# Side-chain swaps in a nanobody against a phasin domain

The starting design was a 113-residue nanobody (VHH) modelled on the helices of a phasin domain-containing protein from Sphingomonadaceae. All structures and binding outcomes here were computed, and none was measured.

Target sequence: MPANDSSSDSKATVPTSADAGFEQVQQLLDMANRSRQASLNALRTSSARTSKLAVEATTKTIAYSQTAATASAEHLSRLTQIRDFKEAAELQAEFVQSRLSAFRDYLRDLGKTVETTLTDLTSD

Starting nanobody: QVQLVESGGGLVQPGRSLRLSCAASGYTLSDYEMAWYRQAPGKQRELVASIFRNGRTKYADSVKGRFTISRDNGKNTVYLQMNSLKPEDTAVYYCNVVFTGYWGQGTQVTVSS

In silico complex, binder last:
Amino acid sequence: MPANDSSSDSKATVPTSADAGFEQVQQLLDMANRSRQASLNALRTSSARTSKLAVEATTKTIAYSQTAATASAEHLSRLTQIRDFKEAAELQAEFVQSRLSAFRDYLRDLGKTVETTLTDLTSD
Amino acid sequence: QVQLVESGGGLVQPGRSLRLSCAASGYTLSDYEMAWYRQAPGKQRELVASIFRNGRTKYADSVKGRFTISRDNGKNTVYLQMNSLKPEDTAVYYCNVVFTGYWGQGTQVTVSS
Repeated sequence: MPANDSSSDSKATVPTSADAGFEQVQQLLDMANRSRQASLNALRTSSARTSKLAVEATTKTIAYSQTAATASAEHLSRLTQIRDFKEAAELQAEFVQSRLSAFRDYLRDLGKTVETTLTDLTSD
Repeated sequence: QVQLVESGGGLVQPGRSLRLSCAASGYTLSDYEMAWYRQAPGKQRELVASIFRNGRTKYADSVKGRFTISRDNGKNTVYLQMNSLKPEDTAVYYCNVVFTGYWGQGTQVTVSS
């Protein structure tokens, strides 16, 4: 009468409607947890790259500031040795042009740093 | 990374010639005044020659007429042609990007009497 032999017991180990619902909830929770972990890892990765960018930019800015300080000292030293007004004006023009070119090169170098950081992001 | 590499130094007899080169990476040298300096043992570093962005040149009195500074923007390189060398020209010669604080390592020029 009960056809629930060993085969029926095997069917009893197959998820029932309540067991299937529990498994679906567990799968949804696992997916949500994996999604949250992926989001946290993306934030950690983004934060690490932001920190690397900040360090590299600060290092380049310090180096640029050192070139500006050196240039200013050189400019003053050479200016104090000049008696001819025409030579002083020429030196002043070269100093200004050198500093404009150095600033452009500094900005270009920073731009490369940002580009490299973005490229690394897209490669991950 | 900015690098300046001087070359062309060596030991020569008086009256001979040398051509120094300064090649750069990381900088476009045509955008800067470039200079050659030299420093003999026990002496202060002195300007030898400079070339302005517009191509005008200046020389120390001691080398005027014997030395010629030039640049090749296509090779990003600055040269110093040194003719009629004298023992007093013996020094380490340095390439400099003016108003930047960047210097090469230097190249030794020795003029043996």

Residues are numbered sequentially along each chain, not by an antibody scheme. In CDR1, nanobody Asp31 and Tyr32 lay near target Ser101, while nanobody Glu33 paired with target Arg78. In CDR2, Phe52, Arg53 and Arg56 met target Glu94, Gln97 and Glu90, respectively. In CDR3, Phe99 rested against target Glu74, His75, Leu91, Glu94, Phe95 and Ser98.

All swaps were in the nanobody. Each variant was built from and compared with the reference, the best design up to that point.

## 1. p.Tyr27Gln, p.Thr100Tyr and p.Gly101Gln

Tyr27 in CDR1 had grazed target Asp105. In CDR3, Thr100 had brushed target residues including Thr67 and Ser98, and Gly101 had skimmed target Thr70. Computed binding went down sharply, and the starting design remained the reference. No reliable pose emerged. Larger side chains may have crowded CDR3, although no swap was tested separately.

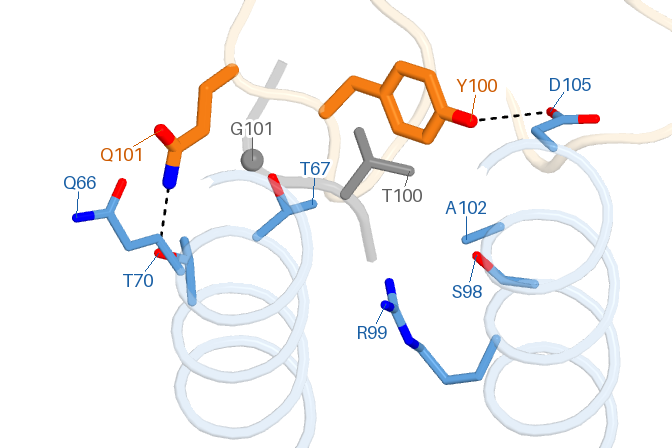
The p.Thr100Tyr and p.Gly101Gln swaps near target Thr67, Thr70 and Arg99, with old side chains gray, new ones orange and target residues blue. Only one of the repeated predictions is pictured each time, with dashes for its possible hydrogen bonds; the discussion ignores those that don't recur across predictions.

## 2. p.Asp31Leu, p.Tyr32Phe and p.Phe52Tyr

Asp31 had formed a salt bridge with target Arg104 but sat near the like-charged target Asp105. Tyr32 had hydrogen-bonded to target Ser101, Ala102 and Asp105, and Phe52 had leaned on target Glu94. The variant outperformed the reference in silico and replaced it.

Leu31 only grazed target Gln97, Phe32 kept its packing against target Ser98 and Ser101, and Tyr52 hydrogen-bonded to target Arg78. Nanobody Tyr27, Glu33 and Tyr37 gained hydrogen bonds to target Asp105, Glu94 and Glu74, respectively, while Phe99 lost one to target Glu74. Reduced repulsion and the new bonds may both have helped.

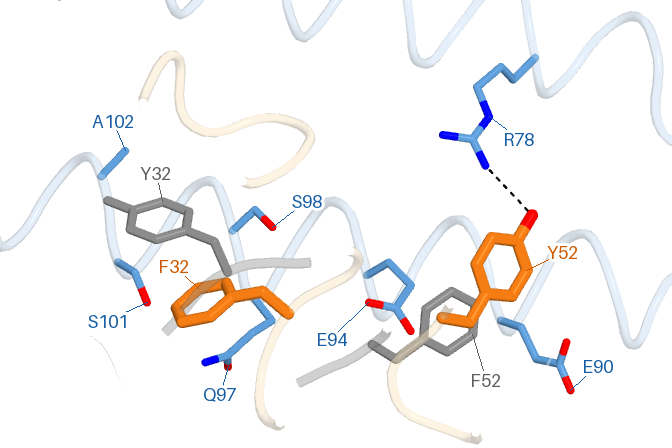
The p.Tyr32Phe and p.Phe52Tyr swaps near target Arg78, Glu94, Ser98 and Ser101.

## 3. p.Asn54Lys and p.Val98Gln

Asn54 in CDR2 had made slight contact with target Glu90, and Val98 in CDR3 had a backbone hydrogen bond to target Ser98. The pair underperformed badly in silico and was dropped. The nanobody could not be placed with confidence. Glutamine may have fitted poorly where compact valine had sat, but the lysine could also have been responsible.

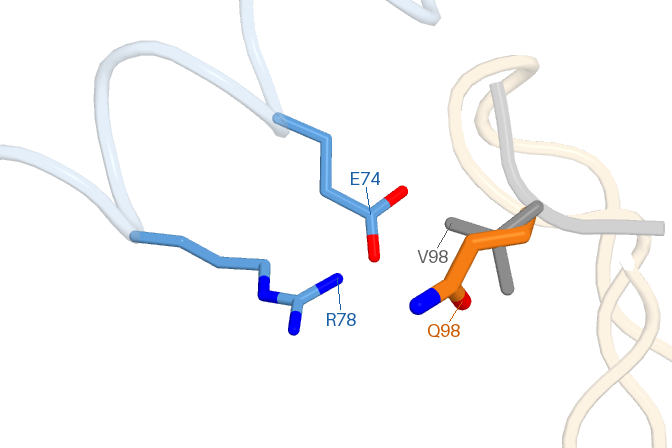
The p.Val98Gln swap near target Glu74 and Arg78.

## 4. p.Phe32Glu and p.Glu33Ser

Phe32 had packed against target Ser98 and Ser101. Glu33 had paired with target Arg78 while pressing against the like-charged target Glu94. Computed binding fell, and the reference stood.

Glu32 scarcely reached target Ser101, and Ser33 hydrogen-bonded to target Glu94. Target Arg78 gained nanobody Leu47 and Ser50 as partners but lost its bond to Tyr52, and Tyr27 left target Asp105. Losing the aromatic packing at position 32 plausibly contributed.

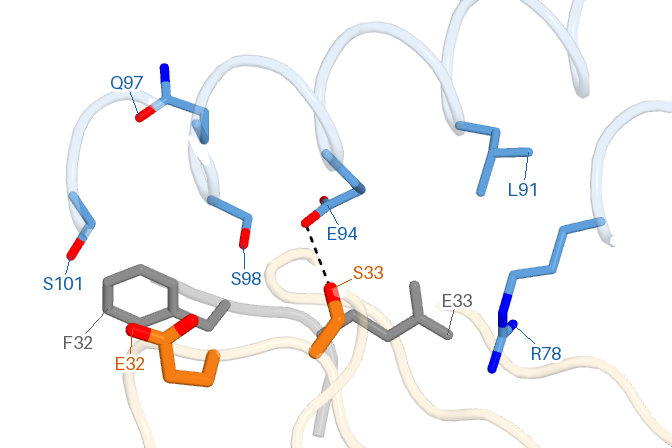
The p.Phe32Glu and p.Glu33Ser swaps near target Arg78, Glu94, Ser98 and Ser101.

## 5. p.Val98Ala, p.Phe99Leu and p.Tyr102Trp

In CDR3, Val98 had bonded through its backbone to target Ser98, Phe99 had covered the patch around target Leu91 and Phe95, and Tyr102 had hydrogen-bonded to target Asp105. This variant fell far below the reference in silico and was discarded. Its pose was uncertain. Smaller residues at 98 and 99 may have left the patch underfilled, and tryptophan lacked tyrosine's hydroxyl.

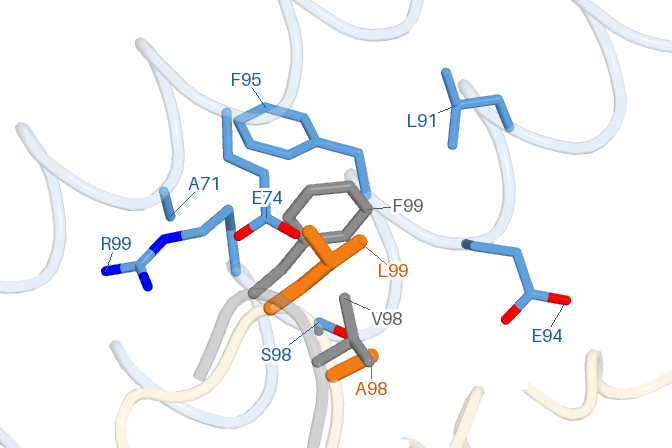
The p.Val98Ala and p.Phe99Leu swaps, overlaid on the reference pose, near target Leu91, Phe95 and Ser98.

## 6. p.Tyr52Ser, p.Arg53Glu and p.Phe99Thr

Tyr52 had hydrogen-bonded to target Arg78, Arg53 had formed a salt bridge with target Glu94, and Phe99 had packed broadly around target Phe95. Computed binding dropped steeply, leaving the reference in place. No dependable complex was predicted. Charge reversal beside target Glu94, the loss of aromatic rings, or both could explain this.

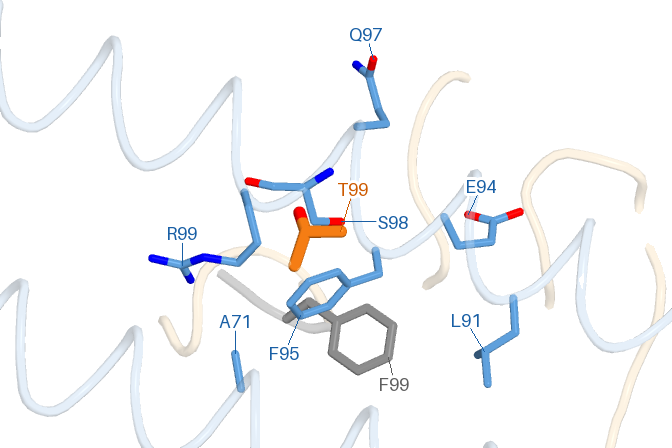
The p.Phe99Thr swap, overlaid on the reference pose, near target Leu91, Glu94 and Phe95.

## 7. p.Glu33Met, p.Arg56Tyr and p.Phe99Gln

Glu33 and Arg56 had made salt bridges with target Arg78 and Glu90, respectively, and Phe99 had rested on target Leu91 and Phe95. The combination greatly underperformed in silico and was set aside. It had no convincing pose. Polar glutamine probably suited that partly hydrophobic patch poorly, though the charged partners were removed at the same time.

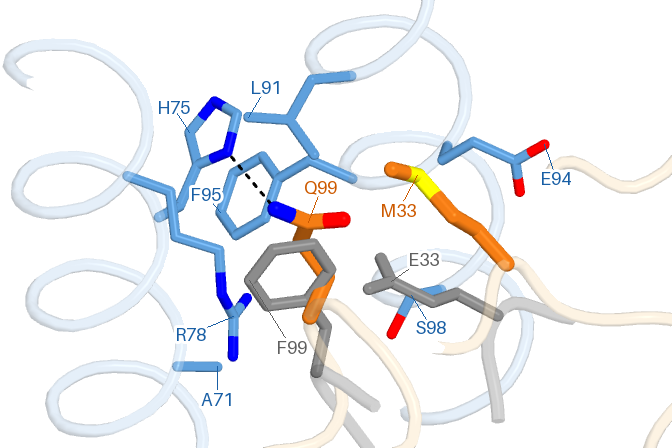
The p.Glu33Met and p.Phe99Gln swaps near target Arg78, Leu91, Glu94 and Phe95.

## 8. p.Arg53Phe

Arg53 in CDR2 had engaged target Glu94 through packing, a backbone hydrogen bond and a salt bridge. With this swap alone, computed binding went far down, and arginine was kept. The prediction gave no trustworthy placement. Phenylalanine offered bulk without charge, suggesting that packing could not replace the ion pair.

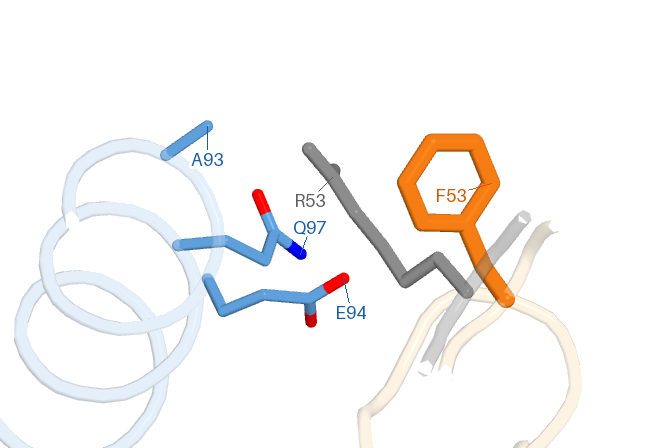
The p.Arg53Phe swap, overlaid on the reference pose, near target Ala93, Glu94 and Gln97.

## 9. p.Arg53Gly

This swap removed the side chain that had paired with target Glu94. The variant underperformed by a wide margin in silico and was not retained. Its position on the target was unresolved. Since both a bulky and a minimal replacement had fared poorly, arginine's charge and reach were the likely requirements.

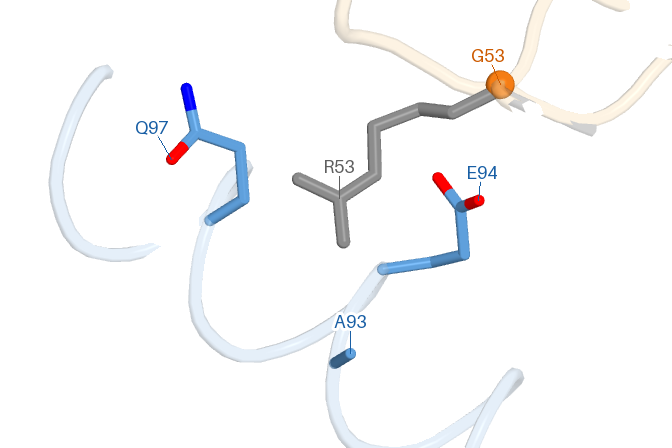
The p.Arg53Gly swap, overlaid on the reference pose, near target Ala93, Glu94 and Gln97.

## 10. p.Asn54Phe, p.Arg56Leu and p.Tyr102Arg

Asn54 had brushed target Glu90, Arg56 had formed a salt bridge with it, and Tyr102 had bonded to target Asp105. A large fall in computed binding followed, so the reference was unchanged. No credible pose was found. Hydrophobic side chains facing an acidic surface were a plausible cause, though the CDR3 swap could not be excluded.

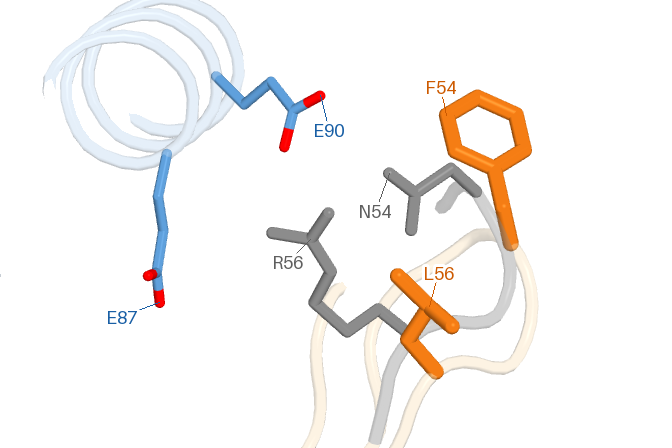
The p.Asn54Phe and p.Arg56Leu swaps near target Glu87 and Glu90.

## 11. p.Arg53Asn and p.Thr100Trp

Arg53 had paired with target Glu94, and Thr100 had packed against target Ser98. In silico, the variant trailed the reference badly and was dropped. The model could not settle on a binding mode. Short, neutral asparagine could not form the salt bridge, consistent with the other swaps at 53, and tryptophan may have added crowding.

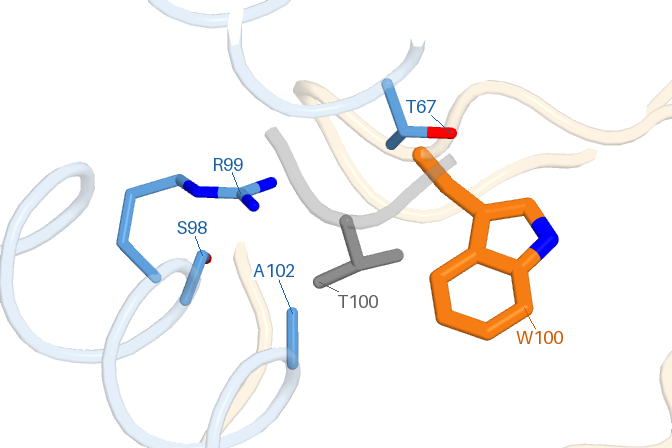
The p.Thr100Trp swap, overlaid on the reference pose, near target Thr67, Ser98, Arg99 and Ala102.

## 12. p.Tyr27Val and p.Asn54Ser

Tyr27 had packed against and hydrogen-bonded to target Asp105, whereas Asn54 had only skimmed target Glu90. Computed binding went up, and this variant became the reference.

Val27 made no lasting target contact, Ser54 hydrogen-bonded to target Glu90, and Arg53 lost its backbone bond to target Glu94. A small hydroxyl side chain may have suited the acidic surface, but the effects of the swaps could not be separated.

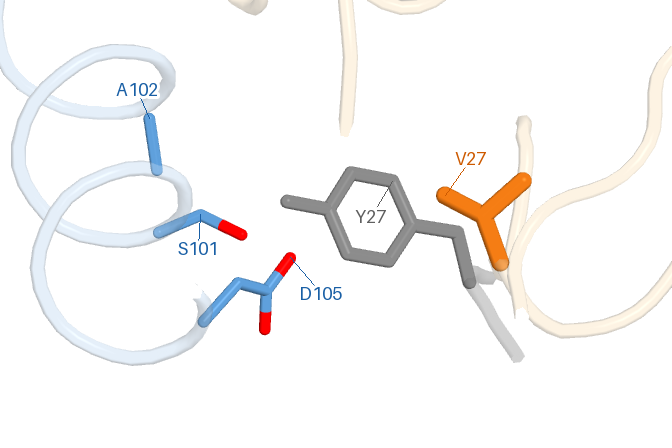
The p.Tyr27Val swap near target Ser101, Ala102 and Asp105.

## 13. p.Arg56Trp

Arg56 had packed against target Glu87 and formed salt bridges with it and target Glu90. The swap underperformed in silico, and arginine stayed.

Trp56 kept the packing but not the salt bridges. Nanobody Ser54, Thr100 and Tyr102 also lost contacts with target Glu90, Ser98 and Asp105, respectively, although Phe99 gained a backbone bond to target Ser98. The acidic pair appeared to favor a positive partner.

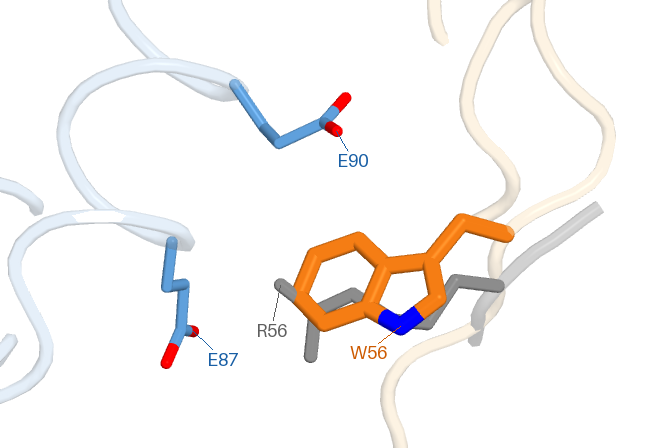
The p.Arg56Trp swap near target Glu87 and Glu90.

## 14. p.Glu33Asn and p.Arg56Asn

Glu33 had paired with target Arg78 beside target Glu94, and Arg56 had bridged target Glu87 and Glu90. Computed binding declined heavily, and neither swap was carried forward. No well-supported pose remained. Losing Arg56 probably contributed, as in the previous variant, but the part played by Asn33 was unclear.

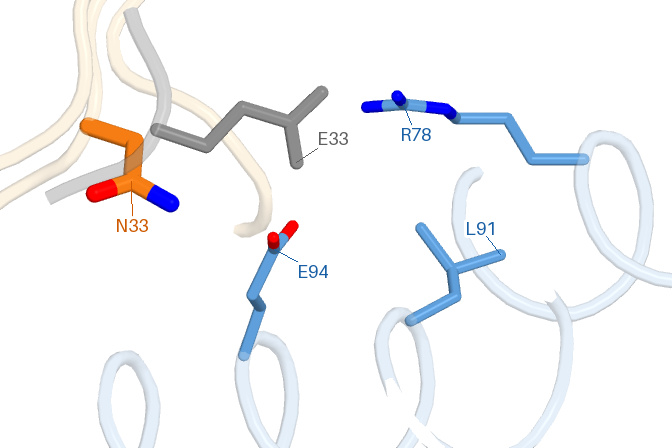
The p.Glu33Asn swap near target Arg78, Leu91 and Glu94.

## 15. p.Glu33Leu

Glu33 in CDR1 had balanced attraction to target Arg78 against repulsion from target Glu94. The variant outperformed the reference in silico and took its place.

Leu33 retained the packing and backbone bond to target Glu94. Nanobody Tyr37 and Ser50 now hydrogen-bonded to target Arg78, and Tyr52 switched from that residue to target Glu87. Leucine probably relieved the repulsion while still filling the space. Serine, methionine and asparagine had also removed the charge, but only alongside other swaps that may have masked any benefit.

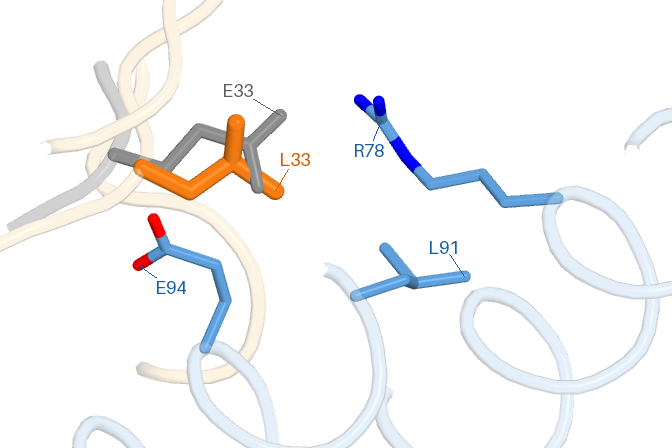
The p.Glu33Leu swap near target Arg78, Leu91 and Glu94.

## 16. p.Phe99Tyr

Phe99 had packed against target Ala71, Glu74, His75, Arg78, Leu91, Glu94, Phe95 and Ser98. Computed binding was essentially unchanged, and phenylalanine was kept. Tyr99 preserved that packing except at target Arg78 and added a hydrogen bond to target His75. The shared ring seemed to matter more than the hydroxyl.

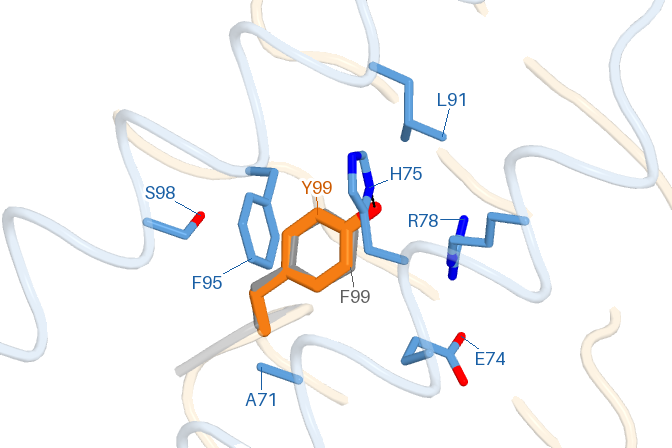
The p.Phe99Tyr swap near target His75, Arg78, Leu91 and Phe95.

## 17. p.Leu31Phe and p.Tyr102Val

Leu31 had lightly touched target Gln97, and Tyr102 had hydrogen-bonded to target Asp105. The variant roughly matched the reference in silico and did not replace it. Phe31 made a backbone bond to target Gln97, Val102 had no persistent contact, and nanobody Lys58 stopped packing against target Glu87. Either these positions were tolerant or their effects cancelled.

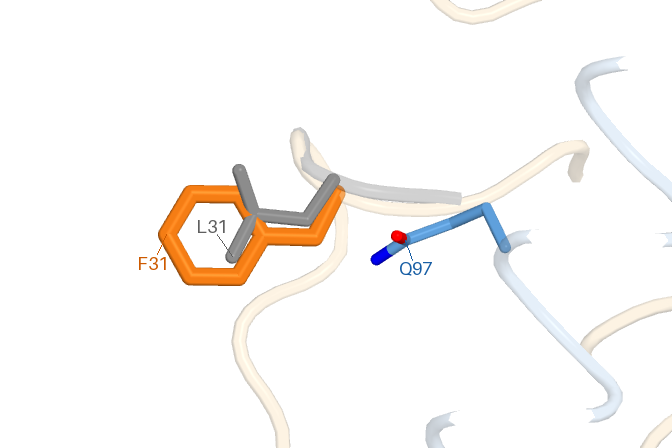
The p.Leu31Phe swap near target Gln97.

## The resulting design and the target's preferences

Variant 15 was the best overall, far outperforming the start in silico with a confidently predicted interface. It carried p.Tyr27Val, p.Asp31Leu, p.Tyr32Phe, p.Glu33Leu, p.Phe52Tyr and p.Asn54Ser.

Final nanobody: QVQLVESGGGLVQPGRSLRLSCAASGVTLSLFLMAWYRQAPGKQRELVASIYRSGRTKYADSVKGRFTISRDNGKNTVYLQMNSLKPEDTAVYYCNVVFTGYWGQGTQVTVSS

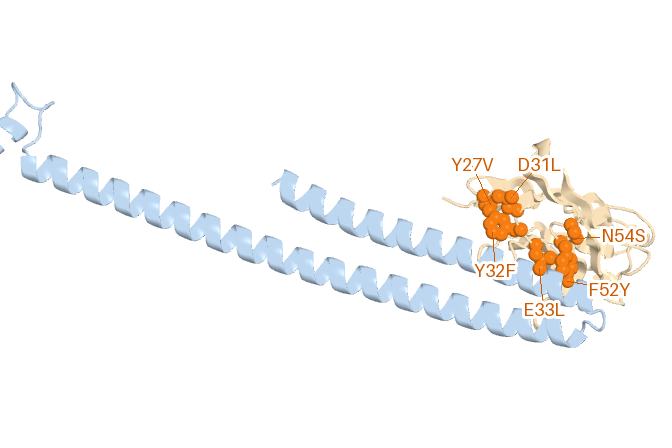
The final complex, with the target pale blue, the nanobody pale orange and side chains that differ from the start as orange spheres.

The predictions favored positive CDR2 side chains against the target's acidic face. Nanobody Arg53 paired with target Glu94 and Arg56 with target Glu90, and single swaps supported both. Nanobody Lys58 and Tyr52 engaged target Glu87.

They also favored an aromatic ring at nanobody position 99, phenylalanine or tyrosine, over target Leu91 and Phe95, and leucine rather than glutamate at 33 beside target Glu94. The hydroxyls of nanobody Tyr37 and Ser50 served target Arg78, while Phe32 packed against target Ser98 and Ser101.

The clearest things to avoid, by these predictions, were losing either CDR2 arginine and placing negative charge near target Glu94. Non-aromatic residues at nanobody position 99, replacements for Val98 and large rings at 100 also accompanied steep losses in computed binding, though only in combination with other swaps.